# Design review: a minibinder for a Bacteroidota DUF1987 domain-containing protein

Target sequence: MEPLYIEGTDESPEIILDKSAGNFEFKGKSLPEDVKAFYNPVLEWLDGYIANPNPDTVVNFRMDYFNSASAKQIMDILTCFEKVYQKGNDVLIRWHFASDDEDMEDAGASYEGIVDLPIELIAY

Starting binder, 63 residues: SREAELQYSKAQLDLQAAFKDMLIERKKQHPGDKNTFEEVQEGAKKLDEKLAALQARLDELEN

Backbone model:
């Protein structure tokens, strides 16, 4: 399965999805003009991953900011990883937030309260 | 500035409303699971508290 790499911009995150390396990362800011067009390739990649996942999956979210439209796409992403988890595989979400960013910490806590996934809130 | 704070507060209000919508949608997917239902209700209460606080802040900024 080919890795997916999306270069980050001031308004869209860097995304690394690499099954063989075990590297799953979302970093930066998310306020793209066409949120579905930006995230559709990500969700298509993850649909393929669900079919034959790694036994252990660790996903790092290092977001600086995201709007409500992106939050709904992130929920769909987390739902894909939740499907991997429900199949009996290990999944851990690492949600990184700047120690002075209470809103990003609260966003991570909100996802933790919604999805059936282990989410680790990590201050840096 | 007041204008930048207003824009950020509106964005946060929209975000918290989106979290509430996502929680409600998950409740539709798991209607009969008592433990999941209790977790969803507790989460909805927390989100309602956040929305009320953000709306109160927005009301202050708009006056």
């Amino acid at each position: 399965m080919e890795p997916l790499y999306i270069e980050g911009t001031d308004e869209s995150p860097e995304i690394i999805l690499d099954k063989s390396a075990g590297n799953f990362e979302f970093k930066g800011k998310s306020l793209p003009e066409d949120v579905k067009a930006f995230y559709n390739p990500v969700l298509e990649w993850l649909d393929g991953y669900i079919a034959n996942p790694n036994p252990d999956t660790v996903v790092n979210f290092r977001m600086d900011y995201f709007n409500s439209a992106s939050a709904k796409q992130i929920m769909d992403i987390l739902t894909c990883f939740e499907k991997v988890y429900q199949k009996g595989n290990d999944v851990l979400i690492r949600w990184h937030f700047a120690s002075d960013d209470e809103d990003m910490e609260d966003a991570g806590a909100s996802y933790e309260g919604i999805v059936d996934l282990p989410i680790e809130l990590i201050a840096y | 500035s007041r204008e930048a704070e207003l824009q950020y507060s509106k964005a946060q209000l929209d975000l918290q409303a989106a979290f509430k919508d996502m929680l409600i949608e998950r409740k539709k997917q798991h209607p009969g699971d008592k433990n999941t239902f209790e977790e969803v209700q507790e989460g909805a209460k927390k989100l309602d508290e956040k929305l009320a606080a953000l709306q109160a802040r927005l009301d202050e900024l708009e006056n």

The site on this DUF1987 protein was mostly helical. It offered apolar surface at Phe66, Ala71, Met75, Ala107, Tyr111 and Ile114, along with the acidic residues Glu82, Asp103, Asp106 and Asp116. The starting binder met it with its first helix, which a loop joined to a second.

All structures, and all gains, losses and ties in binding, were computed rather than measured. Each round modified the parent, meaning the best design up to that point.

## Round 1: methionine 22 to histidine

Met22, in the binder's first helix, lay against target Ala71, Lys72 and Met75. With histidine there, predicted binding fell sharply, and the parent was kept. No reliable pose emerged, so contacts could not explain the loss, though a polar ring may have suited these largely apolar surroundings poorly.

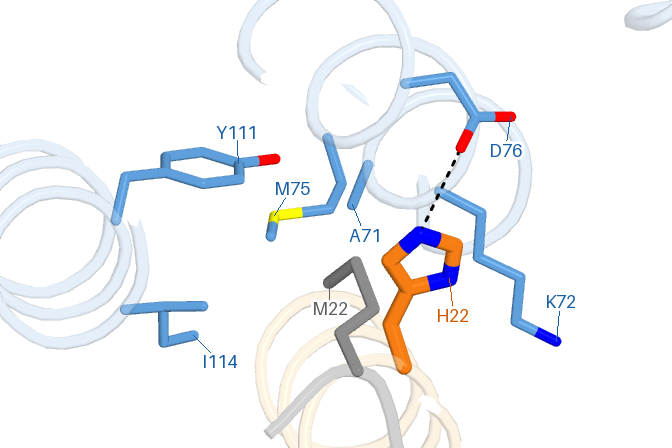
Methionine 22 to histidine, with the old side chain gray, the new one orange, and target residues including Ala71, Lys72 and Met75 blue. Only one of the repeated predictions is pictured each time, with dashes for its possible hydrogen bonds; the text goes by what most predictions agree on, which may be fewer bonds.

## Round 2: leucine 15 to phenylalanine

The binder's Leu15, also in the first helix, rested on target Phe66. The variant was predicted to bind more loosely than the parent and was dropped. The ring additionally reached target Asn67, Ser68, Ala71 and Ala107, but binder Gln12 left target Asp103. The extra bulk may have shifted the helix.

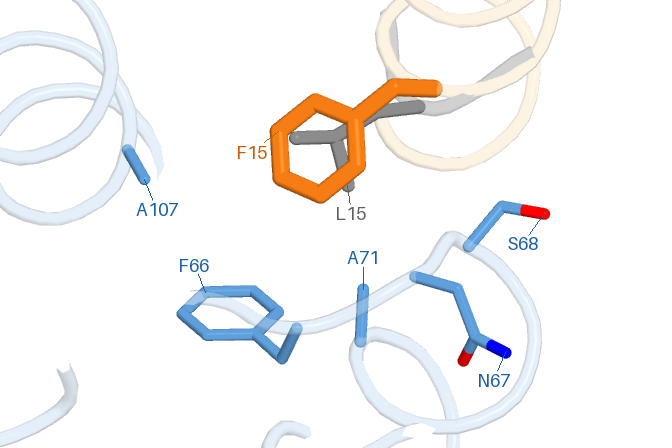
Leucine 15 to phenylalanine, with target Phe66, Asn67, Ser68, Ala71 and Ala107.

## Round 3: aspartate 33 to glycine

Asp33, in the binder's loop, had no lasting target contact. Predicted affinity improved greatly, and the substitution was carried forward. Gly33 only grazed target Asp116, but its neighbour Lys34 gained hydrogen bonds to the backbone of target Glu112 and Val115 and, through its own backbone, to Asp116. Glycine's flexibility, or the removal of a negative charge near Asp116, probably let the loop settle.

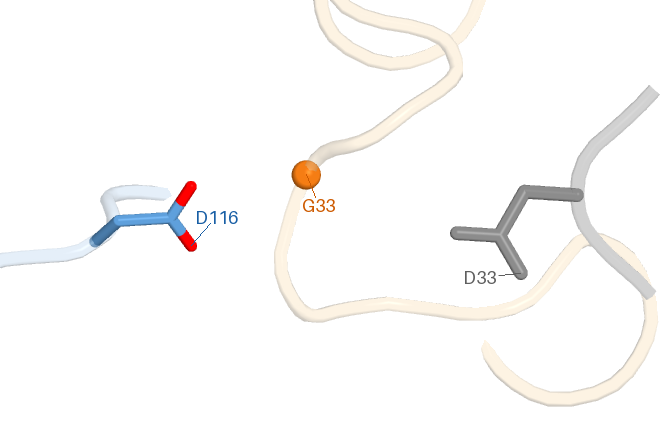
Aspartate 33 to glycine near target Asp116, with the old binder superimposed on the new pose.

## Round 4: leucine 15 to phenylalanine, methionine 22 to leucine

Binder Leu15 touched target Phe66, while Met22 spanned target Ala71, Lys72 and Met75. With both substitutions, computed binding dropped steeply, and neither was kept. Phe15 added target Asn67 and Ala107, and Leu22 lost Ala71. Binder Ala18 met target Ser68, while Gln12 again left target Asp103. Phe15 had already been unfavorable alone, and leucine's share was not isolated.

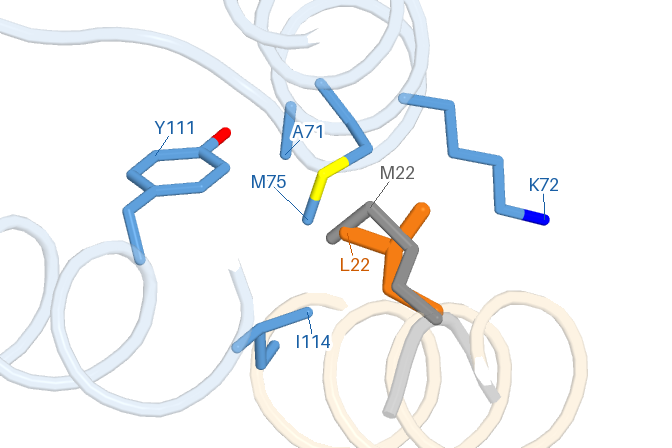
Methionine 22 to leucine, with target Ala71, Lys72 and Met75.

## Round 5: leucine 47 to tyrosine

Leu47, in the binder's second helix, made no consistent contact with the target. The variant was modelled as tighter than the parent and replaced it. Tyr47 formed a hydrogen bond to target Ser110, suggesting that a longer, hydroxyl-tipped side chain bridged a gap that leucine could not.

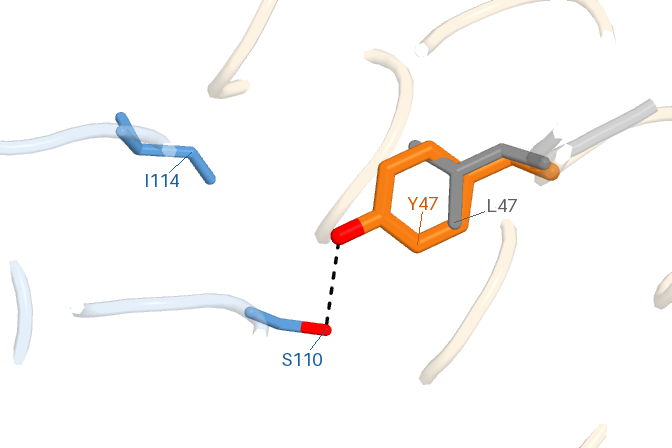
Leucine 47 to tyrosine, with target Ser110 and Ile114.

## Round 6: phenylalanine 19 to lysine

Phe19, in the binder's first helix, covered target Ala107, Ser110 and Tyr111. Predicted affinity was severely compromised, so phenylalanine stayed. Lysine made a salt bridge to target Asp106 and a hydrogen bond to Ser110 but lost Ala107 and Tyr111, and binder Gln12 and Leu15 lost their packing too. Polar bonds apparently could not replace the ring's broad apolar contact.

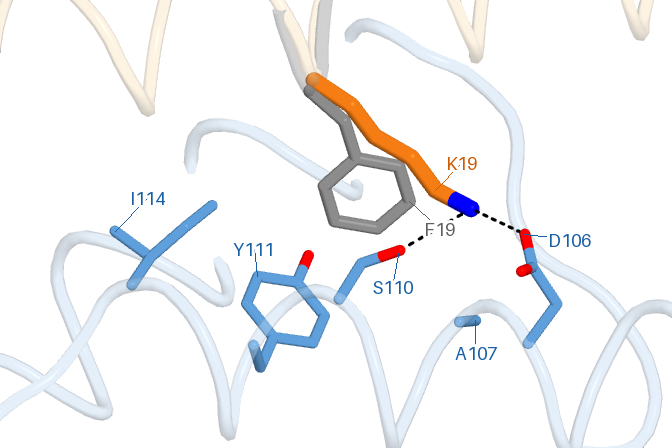
Phenylalanine 19 to lysine, with target Asp106, Ala107, Ser110 and Tyr111.

## Round 7: methionine 22 to phenylalanine

Binder Met22 still contacted target Ala71, Lys72 and Met75. With phenylalanine in its place, predicted binding stayed about level, and the parent stood. The ring held all three contacts and added target Ile114, so there seemed to be room for a larger apolar group but little reward.

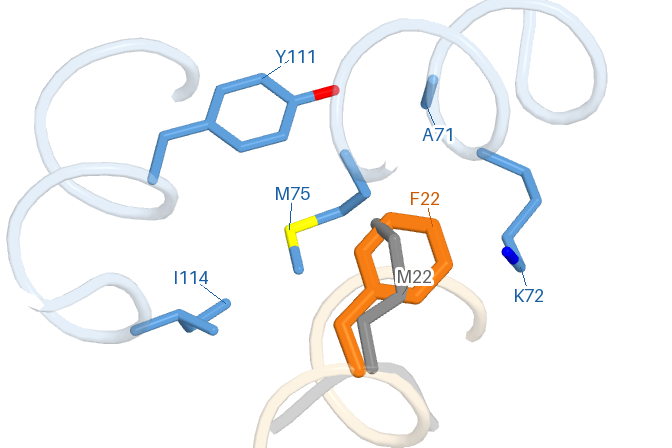
Methionine 22 to phenylalanine, with target Ala71, Lys72, Met75 and Ile114.

## Round 8: arginine 26 to valine, tyrosine 47 to leucine

Arg26, in the binder's first helix, formed salt bridges with target Glu82 and Asp116 and leaned on Ile114. Binder Tyr47 bonded to target Ser110. The variant was predicted to be far looser than the parent and was discarded. Val26 kept only Ile114, Leu47 scarcely reached Ser110, and binder Lys34 lost its packing against target Gly113 and its backbone bond to Asp116. Reversing round 5 likely explained some of the cost, and the missing salt bridges may have added to it.

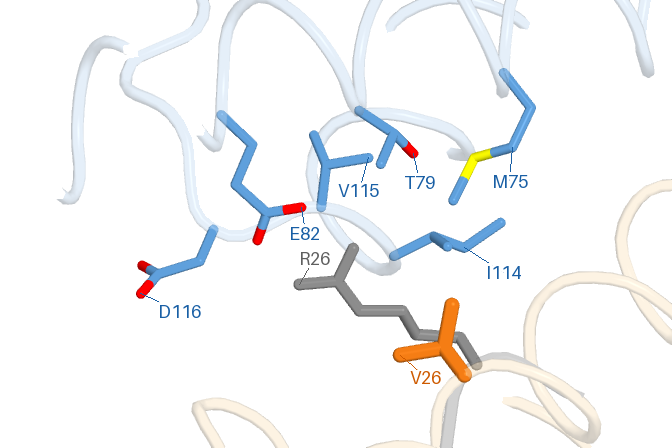
Arginine 26 to valine, with target Glu82, Ile114 and Asp116.

## Round 9: glutamine 12 to tyrosine

Gln12, in the binder's first helix, sat against target Asp103. Computed affinity was essentially unaltered, and glutamine was retained. Tyrosine kept that contact and hydrogen-bonded to target Asp106, while binder Tyr8 stopped packing against Asp103. Gain and loss may have cancelled.

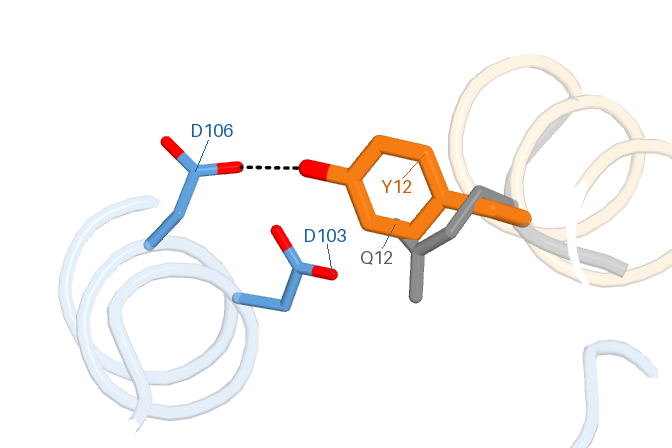
Glutamine 12 to tyrosine, with target Asp103 and Asp106.

## Round 10: glutamine 16 to tyrosine, leucine 23 to aspartate

In the binder's first helix, Gln16 brushed target Asp106 and Leu23 rested on target Ile114. Making both substitutions sent predicted binding far down, and the parent remained. Tyr16 packed against Asp106 and bonded to the backbone of target Ala107, and binder Tyr47 gained packing against target Ser110. Asp23 still touched Ile114, but binder Lys34 lost target Glu112, Gly113 and Val115. A charge against isoleucine was a plausible cause, though neither substitution was tested alone.

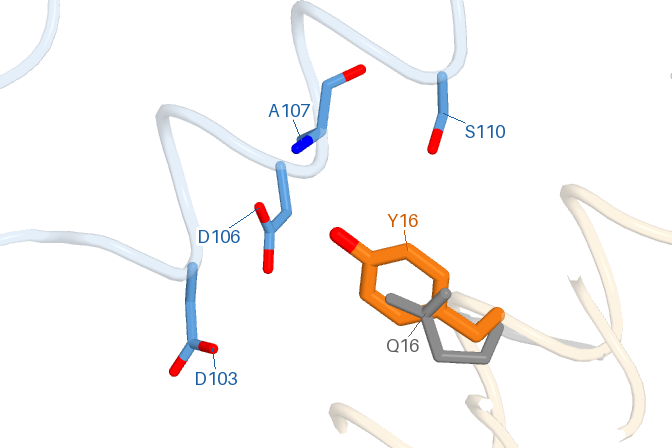
Glutamine 16 to tyrosine, with target Asp106 and Ala107.

## Round 11: arginine 26 to histidine, phenylalanine 37 to glutamate

Binder Arg26 paired with target Glu82 and Asp116 and touched Ile114, whereas Phe37, in the second helix, had no stable target contact. The variant was expected to bind more tightly and became the parent. His26 hydrogen-bonded to Glu82 and the Ile114 backbone, and packed against both residues and target Val115. Glu37 stayed off the target, while binder Gln12 and Lys34 lost packing against target Asp103 and Gly113, respectively. Histidine's compact polar ring may have fitted better, but an indirect effect of Glu37 could not be excluded.

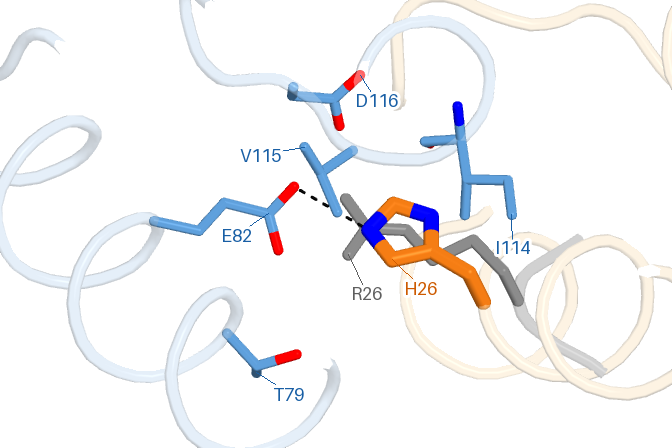
Arginine 26 to histidine, with target Glu82, Ile114, Val115 and Asp116.

## Round 12: leucine 23 to tyrosine

Binder Leu23 had one target partner, Ile114. Modelled affinity was heavily compromised, and leucine stayed. Tyrosine still met Ile114 and binder Ala18 reached target Lys72, but binder Lys34 lost its hydrogen bonds to target Glu112, Val115 and Asp116. The large ring probably displaced the loop.

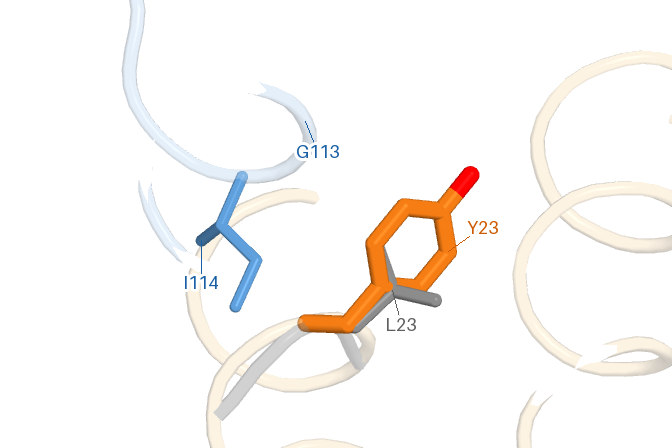
Leucine 23 to tyrosine, with target Gly113 and Ile114.

## Round 13: leucine 23 to methionine

The same leucine, lying on target Ile114, next became methionine. Predicted binding stayed roughly put, as did the parent. Met23 preserved the contact, and the loop kept its bonds, suggesting that a flexible apolar chain of similar size could stand in for leucine.

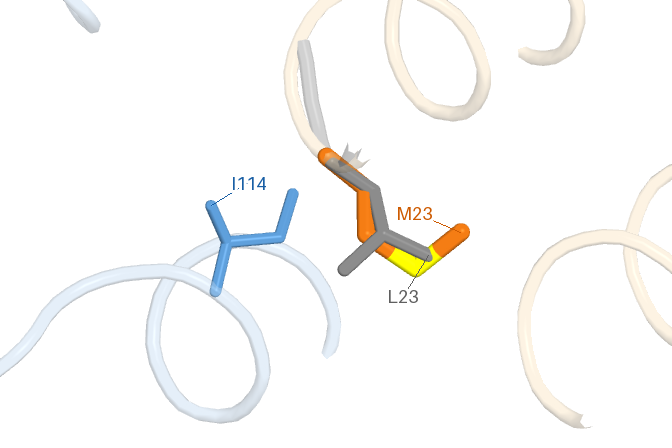
Leucine 23 to methionine, with target Ile114.

## Round 14: tyrosine 47 to glutamine, lysine 50 to arginine

From the binder's second helix, Tyr47 bonded to target Ser110 and Lys50 formed a salt bridge with target Asp106. The variant was computed to be much looser than the parent and was set aside. Arg50 kept the bridge and added packing, and binder Gln12 regained target Asp103, but Gln47 hardly met Ser110. Losing tyrosine's reach was the likelier cause, consistent with round 5, although arginine's effect was not separated.

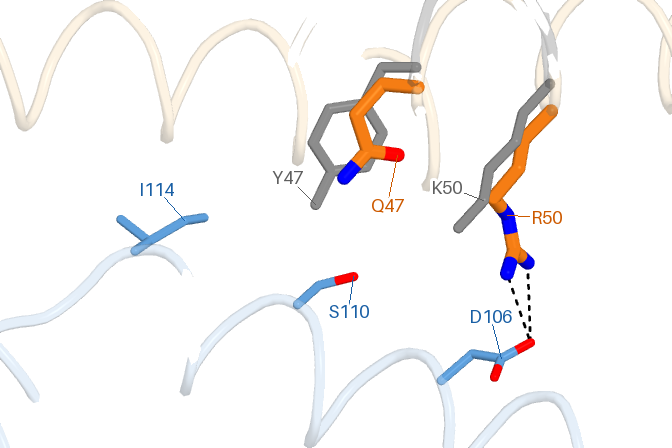
Tyrosine 47 to glutamine and lysine 50 to arginine, with target Asp106, Ser110 and Ile114.

## Round 15: lysine 34 to asparagine

The binder's loop residue Lys34 bonded to the backbone of target Glu112 and Val115, and held target Asp116 through packing and its own backbone. Predicted affinity was little altered, and lysine remained. Asparagine lost the first two bonds but kept both Asp116 contacts and added a hydrogen bond there, which may have compensated.

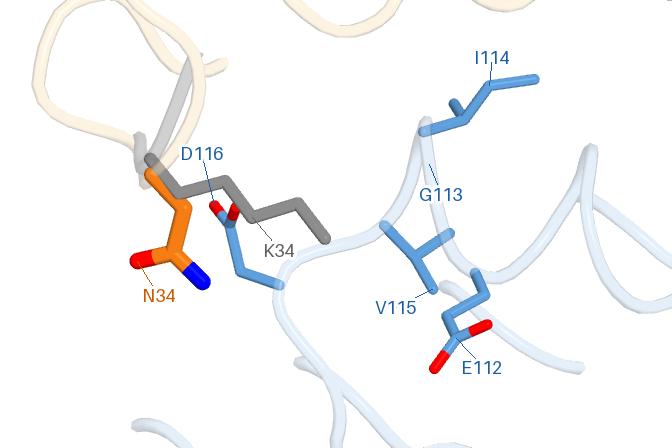
Lysine 34 to asparagine, with target Glu112, Val115 and Asp116.

## Round 16: methionine 22 to alanine

Binder Met22 lay across target Ala71, Lys72 and Met75. Trimming it to alanine left computed binding about where it was, and the parent was kept. Alanine touched only Met75, while binder Ala18 picked up Lys72. Given the histidine and phenylalanine results, apolar character seemed to matter more here than size.

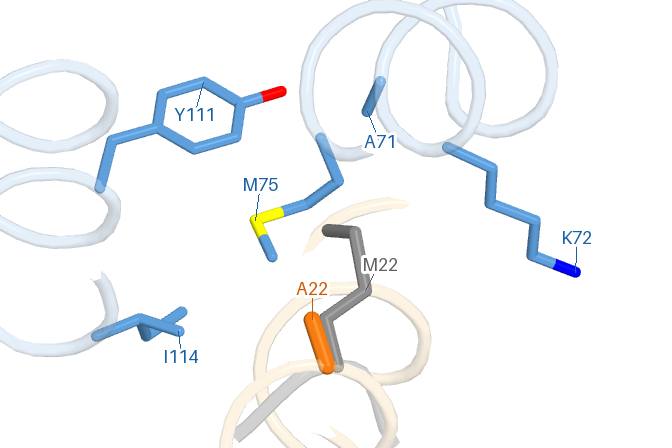
Methionine 22 to alanine, with target Ala71, Lys72 and Met75.

## Round 17: leucine 15 to valine, phenylalanine 19 to isoleucine

In this parent, Leu15 only skimmed target Phe66, Ser68 and Ala71, while Phe19 covered target Ala107, Ser110 and Tyr111. The variant was predicted to be looser and was not adopted. Val15 met target Asn67 and Ser68, and Ile19 retained only Ser110. Binder Gln12, His30 and Lys34 gained contacts with target Asp103, Glu82 and Gly113, respectively. Losing the ring probably outweighed these additions, echoing round 6, but valine may have contributed.

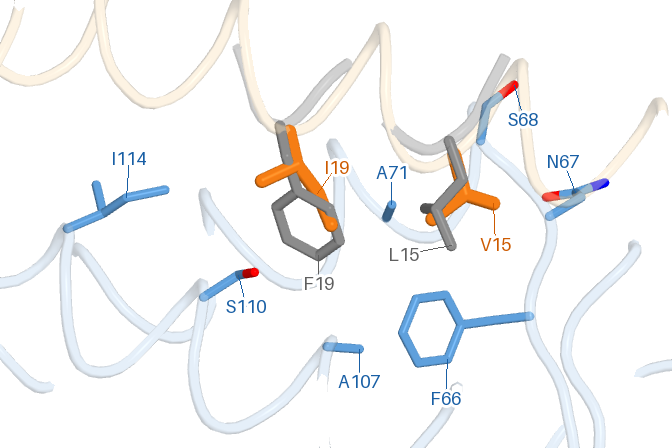
Leucine 15 to valine and phenylalanine 19 to isoleucine, with target Phe66, Asn67, Ser68, Ala107 and Ser110.

## The resulting design

The round 11 variant ranked highest, with predicted binding far above the starting design's. It carried arginine 26 to histidine, aspartate 33 to glycine, phenylalanine 37 to glutamate and leucine 47 to tyrosine, and its interface was modelled with confidence.

Final sequence: SREAELQYSKAQLDLQAAFKDMLIEHKKQHPGGKNTEEEVQEGAKKYDEKLAALQARLDELEN

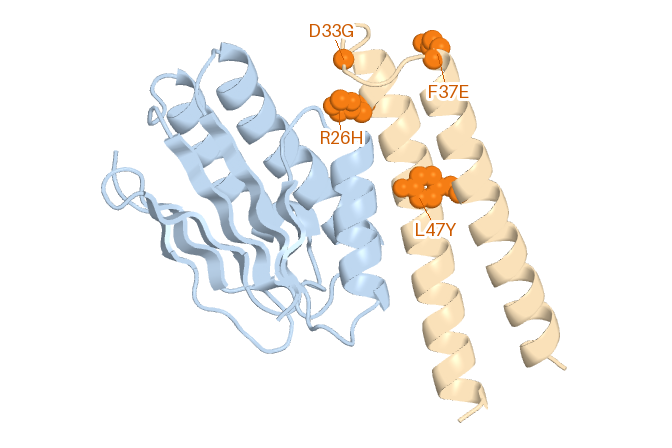
The whole final complex, with the target pale blue, the binder pale orange and the substituted side chains as orange spheres.

## What this target wants from a binder

On the binder's first helix, the predictions favored phenylalanine at 19 over target Ala107 and Tyr111, and leucine or methionine at 23 against target Ile114. Position 22 accepted alanine, methionine or phenylalanine. At 26, the leading designs offered a hydrogen-bond donor to target Glu82, with histidine ranking best when accompanied by Glu37.

In the loop, they favored glycine at 33, with lysine or asparagine at 34 holding target Asp116. On the second helix, they favored tyrosine at 47, reaching target Ser110. Binder Tyr8, Asn35 and Lys50 also bonded to target Asp103, Gly113 and Asp106, respectively, though none was varied alone.

The predictions argued against histidine at 22, loss of the ring at 19, large aromatics at 15 or 23 and, less certainly, a charge at 23. Added contacts often brought no predicted gain, especially when the first helix or the loop lost its hold elsewhere.